# Designing a minibinder for a Sulfolobaceae rhodanese domain protein

A surface that mixes oil and charge sets a binder two tasks. It must cover hydrophobic side chains closely enough to exclude water, while leaving nearby carboxylates either solvated or paired. This site, on a rhodanese domain-containing protein from Sulfolobaceae, has both kinds of chemistry, and the starting design is a helical minibinder of 82 residues. All structures and binding effects here come from modeling, and none has been tested experimentally.

Target sequence: MTQVIESYSSPFYKNIIDLPPSMVRKLWKSGKIMILDIRTPQEYEEHHIPGAILAPLDYLEHLTELFEDKEVAVVCEHGNRARYATYGMPHLYKKRAYYMIGGMALWMCLPVA

Starting binder: MSARERRLRRIDIAEFVIRANSRRYSRREEEIFDELRRIVARSEDDEEAERAIREAFEELIRLKPEQAGLIRLLEEFMTRRD

In silico complex, binder last:
Amino acid sequence: MTQVIESYSSPFYKNIIDLPPSMVRKLWKSGKIMILDIRTPQEYEEHHIPGAILAPLDYLEHLTELFEDKEVAVVCEHGNRARYATYGMPHLYKKRAYYMIGGMALWMCLPVA
Amino acid sequence: MSARERRLRRIDIAEFVIRANSRRYSRREEEIFDELRRIVARSEDDEEAERAIREAFEELIRLKPEQAGLIRLLEEFMTRRD
């Protein structure tokens, strides 16, 4: 039977989950995840989630030892780079990785807490 | 990879992350990392290397208290046993 449907055929995909920004915000407030902001330094400087670590996409693979043992949320501006950095590079993550749907653009639309 | 080689690589990662996440990067910070590299390269045991890491990262926090959270996270990463 196709347990594959639920697991997406890859052990790395079992560790990658899509979340909307509202759910990422709950995890961020809990203090239990590392937020990896994979945007450019210029994008990060303009605004970012407080406490997010700037880890630009071009250097992300060089930084895997830093985050591989942590649960992370991967964030870019609109979601495209982060989708590539998660589902396109699943080997980077040994623990749960959250792909934030819609990136910072959608994050900025969240109601004020 | 030896413990020394791993520590030297982790120093490079930590310096990169601090530099990338800062608006500026001072000569004193560069000197701290260069001194740390020299100590770790010549150290003969894990305790000496770990003490050097703690001392260097405490100085980094004094220089940049606004980055203390990031610096402490990197110190934990630096001393993590595999």

The target's hydrophobic side chains here include Met34, Ile53, Leu54, Pro56, Tyr59, Leu63 and Leu66, and its acids are Glu45, Glu65, Glu68 and Asp69. The binder meets them with its first and fourth helices and the adjoining loops. Each variant is built on the running best, initially the starting design, and compared with it. Substitutions are always in the binder.

## Where the two helices meet the target

The first variant has lysine in place of Arg10 and tryptophan in place of Leu73. Its predicted affinity is much lower. Arg10 lies against the target's Glu65 and forms a salt bridge with it, while Leu73 rests on the target's Met34. The variant cannot be placed reliably on the target, so its contacts are unknown. Lysine keeps the charge but lacks arginine's flat guanidinium group, and tryptophan is far bulkier than leucine. Either could be responsible.

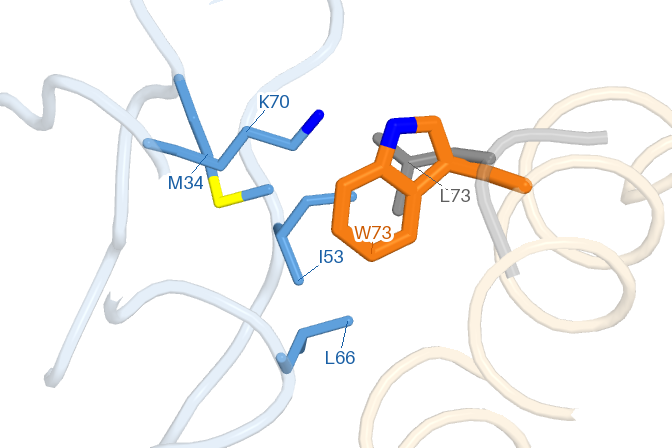
Tryptophan in place of Leu73 near the target's Met34, Ile53, Leu66 and Lys70, with the old side chain gray, the new one orange and target residues blue. Dashes in these pictures mark polar contacts in a single prediction; the text follows the consensus of the predictions, so the two can differ.

Leucine in place of both Ala20 and Thr79 is predicted to boost binding. On the first helix, Ala20 only grazes the target's Leu54, whereas the longer leucine reaches Pro56. Position 79 has no consistent contact in either form, though neighboring Arg80 gains a salt bridge to the target's Glu68. Covering the nonpolar proline ring is a plausible source of the gain, but the substitutions are not tested separately. Both carry forward in the new running best.

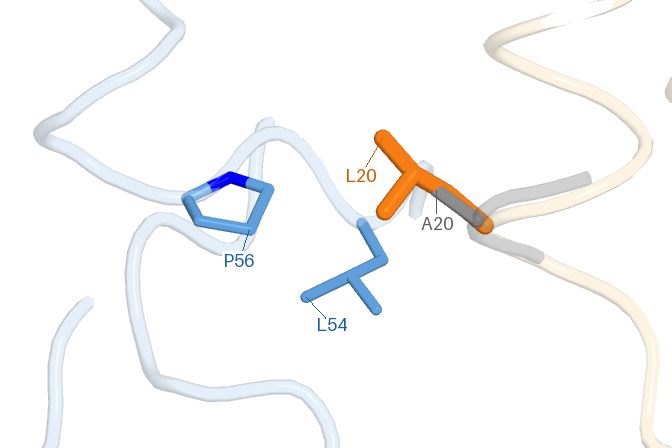
Leucine in place of Ala20, with the target's Leu54 and Pro56.

With tyrosine in place of Phe16 and isoleucine in place of Asn21, predicted affinity is far lower. Phe16 sits against the target's Tyr59 and Leu63. Asn21 touches the target's Leu54 and hydrogen-bonds to its backbone and to Tyr44. No dependable binding position emerges for the variant. Isoleucine's side chain cannot make those hydrogen bonds, and tyrosine brings a hydroxyl to a largely nonpolar patch, so both are suspects.

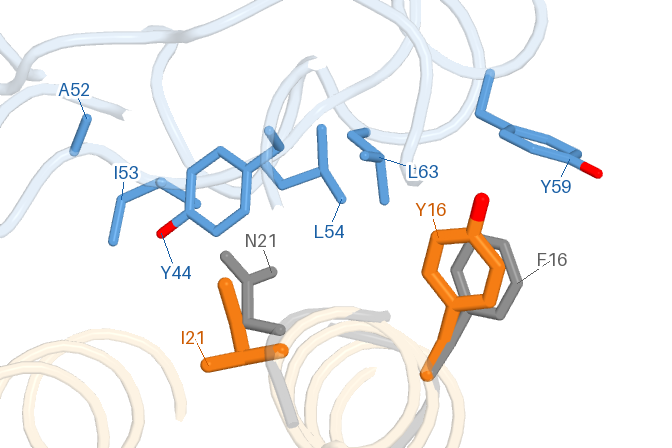
Isoleucine in place of Asn21 and tyrosine in place of Phe16, laid onto the earlier design's pose near the target's Tyr44, Leu54, Tyr59 and Leu63.

Methionine in place of Arg9, together with alanine in place of Leu70, is predicted to diminish binding sharply. Methionine cannot keep Arg9's salt bridge to the target's Glu65. On the fourth helix, alanine only skims the target's Ile53 and nearby residues, where leucine makes a solid contact. Leu73 also leaves the target's Met34, and Arg80 leaves Glu68. New contacts from Val17 and Leu20 to the target's Leu63 and Tyr59 apparently cannot compensate.

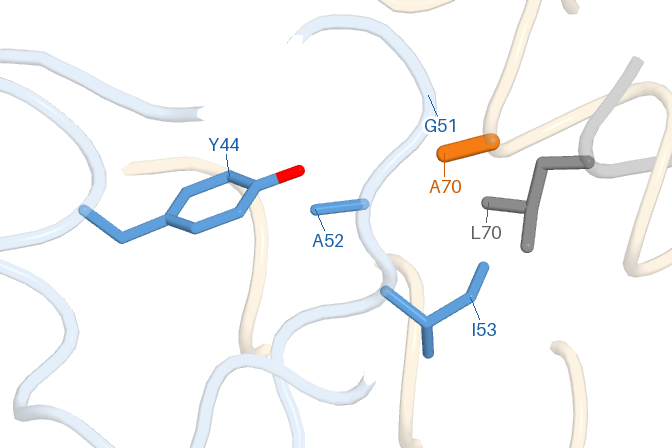
Alanine in place of Leu70, with the target's Tyr44, Gly51, Ala52 and Ile53.

Next come leucine in place of Arg10 and phenylalanine in place of Glu76, and predicted affinity is again much lower. In the running best, Arg10 pairs with the target's Glu65, and Glu76 with the target's Lys70. The variant's placement is too uncertain to read, but neither new side chain can form a salt bridge. Hydrophobic groups probably make poor partners for these charges.

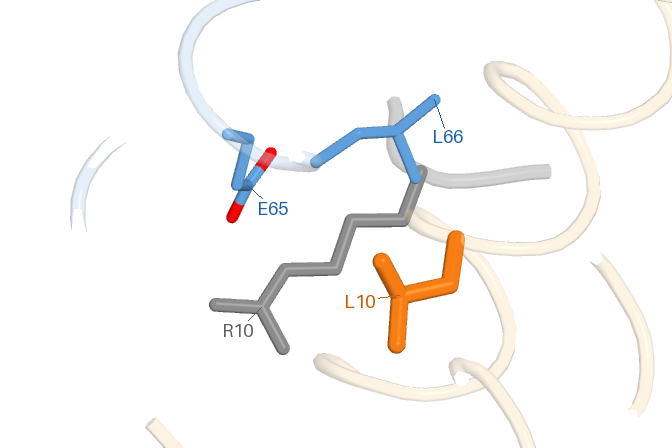
Leucine in place of Arg10, with the target's Glu65 and Leu66.

## Around the target's Leu54

Phenylalanine in place of Leu20 and valine in place of Asn21 are predicted to diminish binding greatly. The model settles on no trustworthy complex. The ring may fit the target's Pro56 differently from leucine, and valine, like isoleucine, gives up the side-chain hydrogen bonds to the target's Tyr44 and Leu54 backbone.

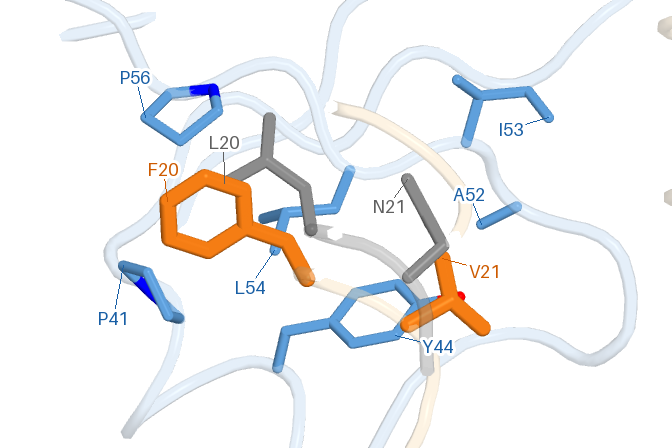
Valine in place of Asn21 and phenylalanine in place of Leu20, near the target's Tyr44, Leu54 and Pro56.

For phenylalanine in place of Asn21 with tyrosine in place of Arg23, predicted affinity is far lower. Phe21 lies against the target's Pro41, Glu45 and Leu54, without asparagine's hydrogen bonds. Tyr23 makes no lasting contact, where arginine brushes Glu45. The binder shifts: Arg9 and Ile13 settle against the target's Glu65, while Arg10 loses it and Leu73 loses Met34. Asn21 may help hold the binder in register, although each replacement for it comes with a second substitution.

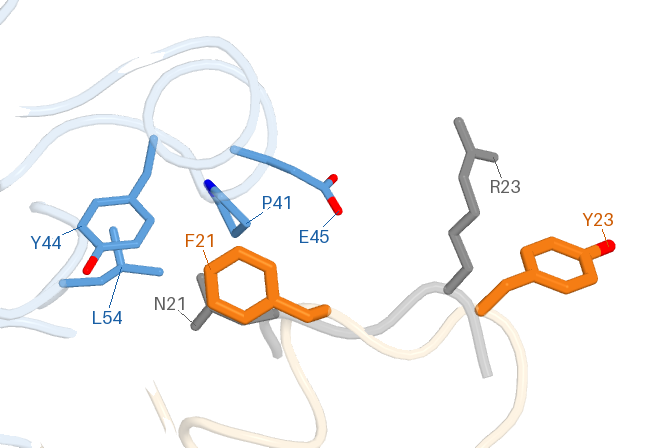
Phenylalanine in place of Asn21 and tyrosine in place of Arg23, with the old binder laid onto the new pose beside the target's Pro41, Tyr44, Glu45 and Leu54.

## The fourth helix and the target's Leu66

Arginine in place of Ile13 plus lysine in place of Phe77 gives a lower predicted affinity. Ile13 is only loosely in contact, whereas Arg13 lies on the target's Leu63 and pairs with Glu65. Lys77 keeps phenylalanine's contacts with the target's Glu65 and Leu66, adding a hydrogen bond to the Glu65 backbone and a salt bridge to Asp69. However, it sits near the target's positive Lys70, and Arg9 loses its bridge to Glu65. The new charges may partly compete with existing ones instead of adding to them.

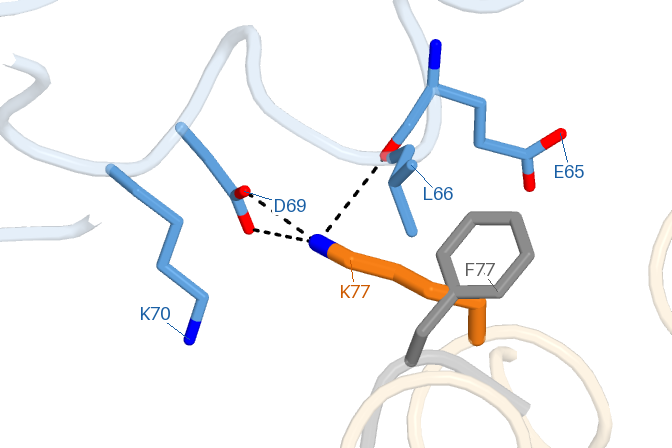
Lysine in place of Phe77, with the target's Glu65, Leu66, Asp69 and Lys70.

Aspartate in place of Glu76 and tryptophan in place of Phe77 look conservative, yet are predicted to diminish binding considerably. The shorter aspartate loses the salt bridge to the target's Lys70. Tryptophan still covers the target's Glu65 and Leu66 and hydrogen-bonds to the Glu65 backbone, but Arg80 loses its own bond to that backbone. Arg10 also fits less closely against Glu65, and Asn21 lets go of the target's Tyr44. The larger ring may be displacing useful interactions.

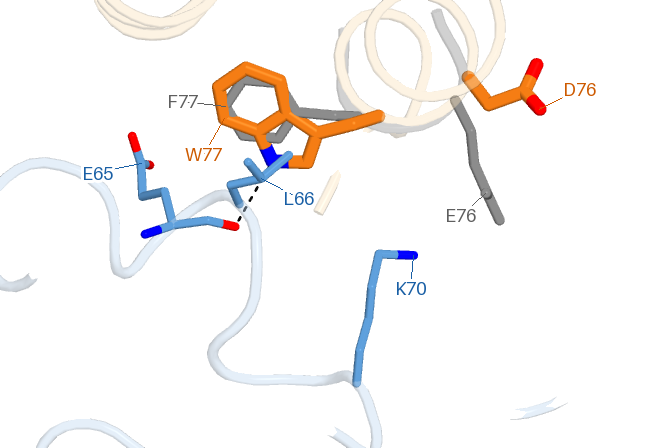
Tryptophan in place of Phe77 and aspartate in place of Glu76, with the target's Glu65, Leu66 and Lys70.

Predicted affinity is much lower with methionine in place of Leu20 and serine in place of Phe77. Methionine keeps the contact with the target's Pro56 and extends to Pro41 and Leu54. Serine, though, hardly reaches the Glu65 and Leu66 surface that phenylalanine covers. Uncovering that surface is the likelier cost, but methionine's share is unknown.

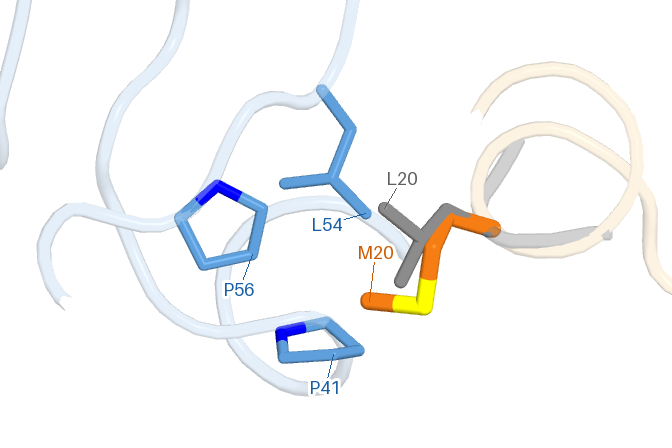
Methionine in place of Leu20, with the target's Pro41, Leu54 and Pro56.

## The loops and the target's acids

Tyrosine in place of Arg23, this time with histidine in place of Leu73, is predicted to diminish binding steeply. Tyr23 lies against the target's Glu45, which arginine only grazes, and His73 keeps leucine's contact with Met34. Elsewhere, Val17 gains the target's Leu66, while Arg10's close fit to Glu65 and Asn21's bond to Tyr44 disappear. These contacts do not clearly explain so large a drop. A polar imidazole may suit methionine less well than leucine does.

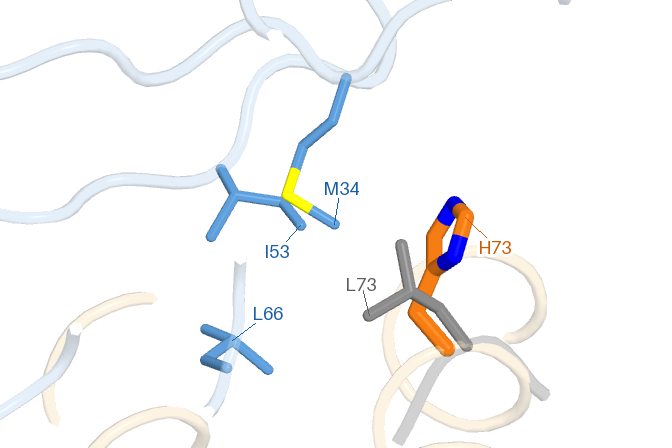
Histidine in place of Leu73, with the target's Met34, Ile53 and Leu66.

When phenylalanine in place of Leu20 is paired with glycine in place of Arg23, predicted affinity is lower. The ring spreads beyond the target's Pro56 to Pro41, Leu54 and Tyr59, while glycine gives up arginine's faint contact with Glu45. Losing the positive charge or loosening the loop could offset the broader contact. The drop is smaller than when Phe20 accompanies Val21, which again suggests that Asn21 matters.

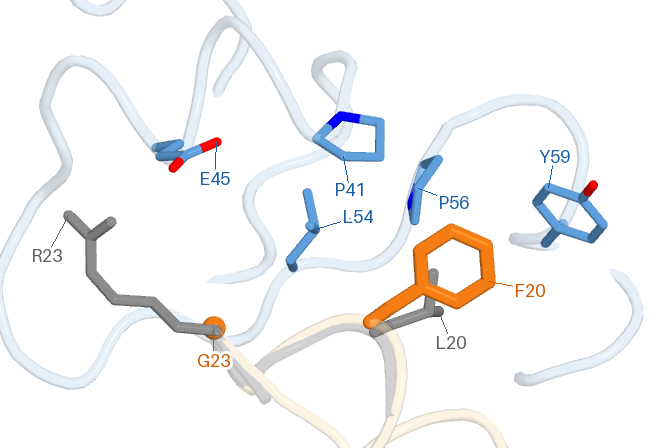
Phenylalanine in place of Leu20 and glycine in place of Arg23, with the target's Pro41, Glu45, Leu54, Pro56 and Tyr59.

A variant with tyrosine in place of Arg9 and histidine in place of Arg80 has a far lower predicted affinity. Tyr9 merely brushes the target's His62 and Glu65, losing the salt bridge. Arg80, in the binder's tail, bridges to the target's Glu65, Glu68 and Asp69 and hydrogen-bonds to the Glu65 backbone. Histidine, shorter and mostly neutral, only grazes Asp69. Removing both positive charges from this acidic cluster probably explains the result.

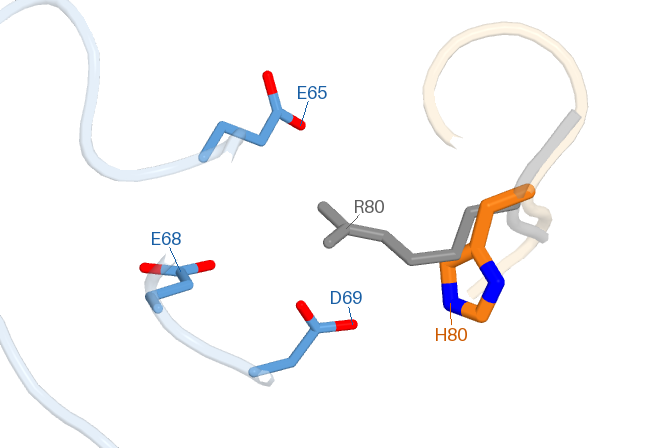
Histidine in place of Arg80, with the target's Glu65, Glu68 and Asp69.

Asparagine in place of Arg23 and glutamine in place of Arg80 are predicted to diminish binding. Position 23 stays in marginal contact with the target's Glu45. Gln80 only skims the target's Asp69 and Lys70, with arginine's salt bridges and backbone bond gone, and Asn21 loses Tyr44. A neutral amide seems an inadequate replacement for a positive charge beside these acids.

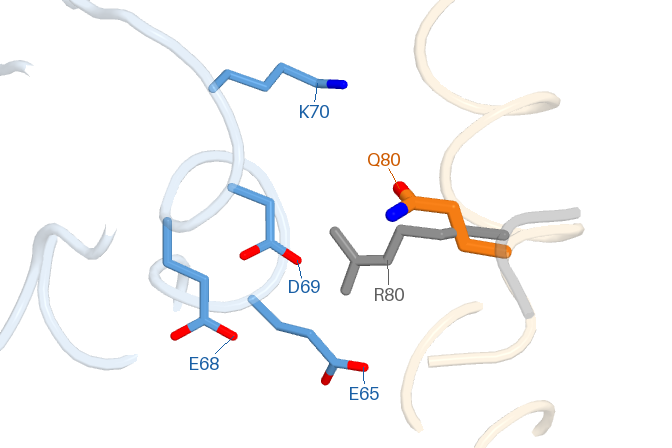
Glutamine in place of Arg80, with the target's Glu65, Glu68, Asp69 and Lys70.

## Along the first helix

With valine in place of Ile11 and methionine in place of Phe16, predicted affinity is higher. Position 11 does not engage the target in either form. Met16 keeps phenylalanine's contacts with the target's Tyr59 and Leu63, and Leu20 now reaches Tyr59 too, although Asn21 loses its bond to Tyr44. Flexible methionine may let the helix settle more snugly than a rigid ring does, but an indirect effect of valine cannot be excluded. This variant becomes the running best, carrying both substitutions forward.

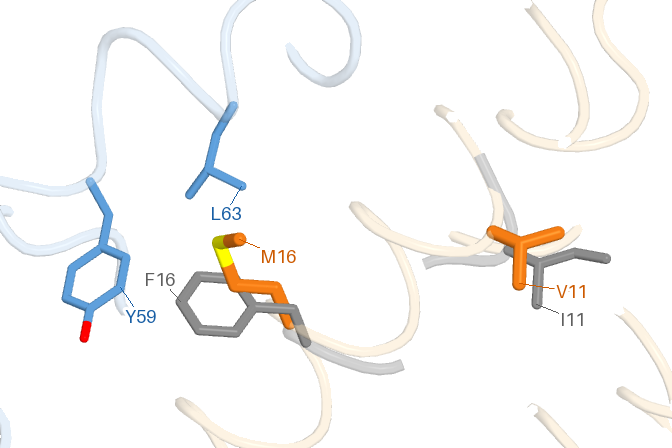
Methionine in place of Phe16 and valine in place of Ile11, with the target's Tyr59 and Leu63.

Glutamine in place of Arg6 and lysine in place of Arg23 leave predicted affinity about the same. Gln6 hydrogen-bonds to the target's Glu65, which Arg6 scarcely reaches. In this running best Arg23 forms a salt bridge with the target's Glu45, and lysine preserves it, suggesting that either positive side chain can serve. Neither substitution is kept.

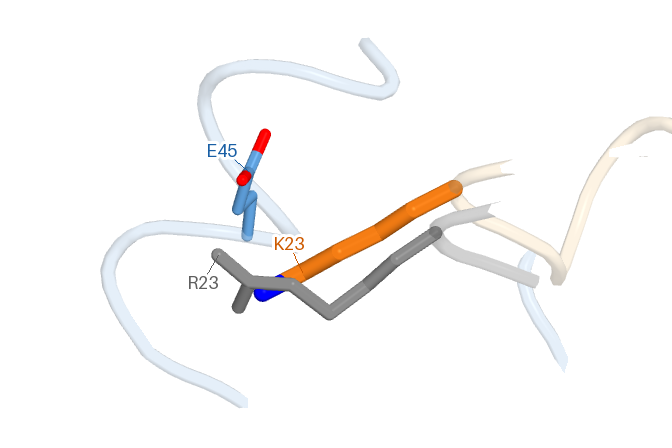
Lysine in place of Arg23, with the target's Glu45.

## Beyond the contact surface

Alanine in place of Phe57 with glutamate in place of Lys64 is predicted to have little effect on binding. These positions, in the third helix and the loop after it, have no regular target contact before or after. Leu73 loses its contact with the target's Ile53, and Arg80 its bridges to Glu65 and Glu68, without an evident cost. The running best stays as it is.

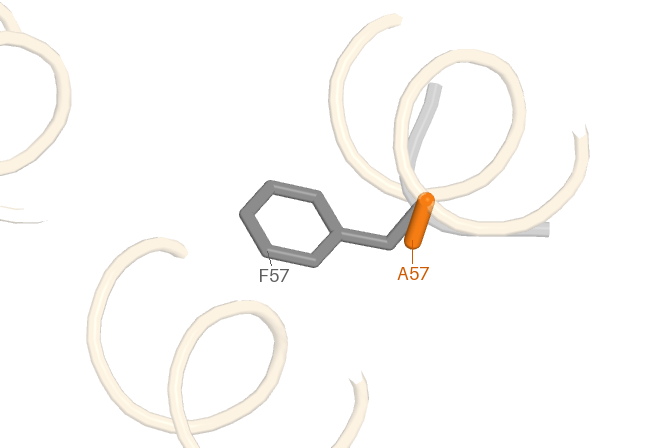
Alanine in place of Phe57, with no target residue close enough to be drawn.

Predicted affinity is likewise essentially unchanged for arginine in place of the binder's Ala52, again with glutamate in place of Lys64. Neither position engages the target. Arg10 fits less closely against the target's Glu65, Leu73 leaves Ile53 and Arg80 leaves Glu68. The variant is not adopted.

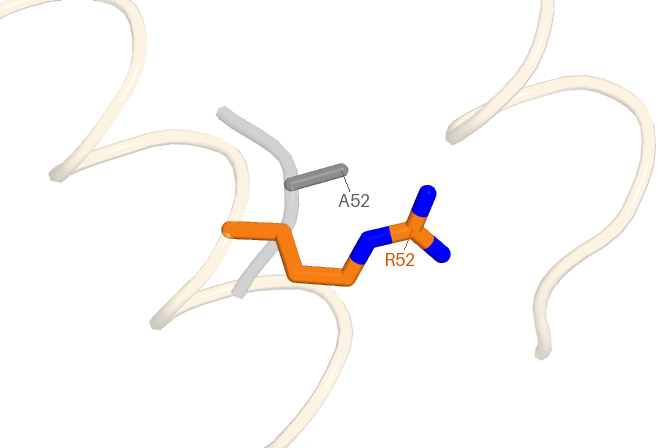
Arginine in place of the binder's Ala52, with no target residue near enough to show.

Alanine in place of Glu29, combined with glutamate in place of Lys64, also leaves predicted affinity level. Position 29, on the second helix, is likewise out of contact. Met16 gains the target's His62 and Leu74 gains Leu66, while Arg80 loses Glu68. That bridge disappears in every Glu64 variant, so it seems dispensable. These substitutions are not kept either.

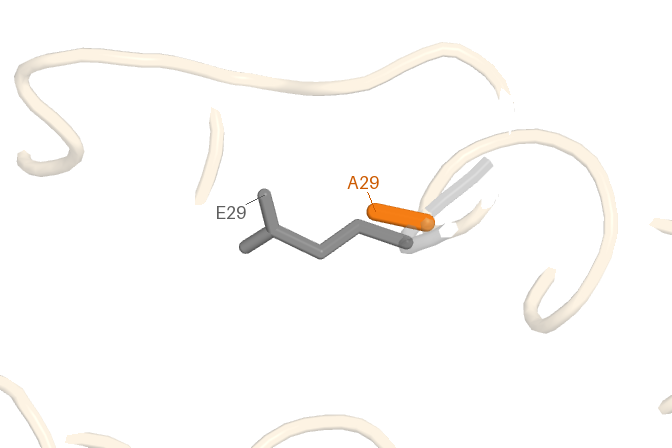
Alanine in place of Glu29, with no target residue within drawing range.

## What this target wants from a binder

The best design overall carries Val11, Met16, Leu20 and Leu79. Its predicted affinity is much higher than the starting design's, and its interface is modeled with confidence.

Final binder: MSARERRLRRVDIAEMVIRLNSRRYSRREEEIFDELRRIVARSEDDEEAERAIREAFEELIRLKPEQAGLIRLLEEFMLRRD

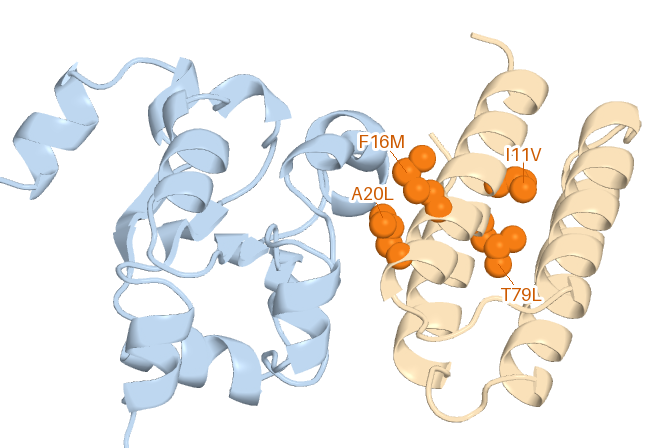
The final complex, with the target pale blue, the binder pale orange and the side chains that differ from the start as orange spheres.

Because substitutions come in pairs, the preferences at individual positions are inferences. The predictions favor moderately sized hydrophobic side chains on the first helix: Met16 against the target's Tyr59 and Leu63, Val17 against Leu63, and Leu20 against Pro56 and Tyr59. On the fourth helix they favor Leu70 and Leu73 over the target's Ile53 and Met34, and Phe77 over Glu65 and Leu66.

Among polar residues, they favor Asn21, which hydrogen-bonds to the target's Leu54 backbone, and arginines at 9, 10 and 80 around the target's Glu65, with Arg80 also reaching Asp69. Either arginine or lysine appears to suit position 23, opposite the target's Glu45.

The predictions argue against making position 21 hydrophobic, neutralizing the arginines at 9, 10 and 80, shrinking positions 70 or 77, shortening Glu76, and putting tryptophan or polar side chains at 73 or 77. An extra contact offers little expected benefit when it comes at the expense of these interactions.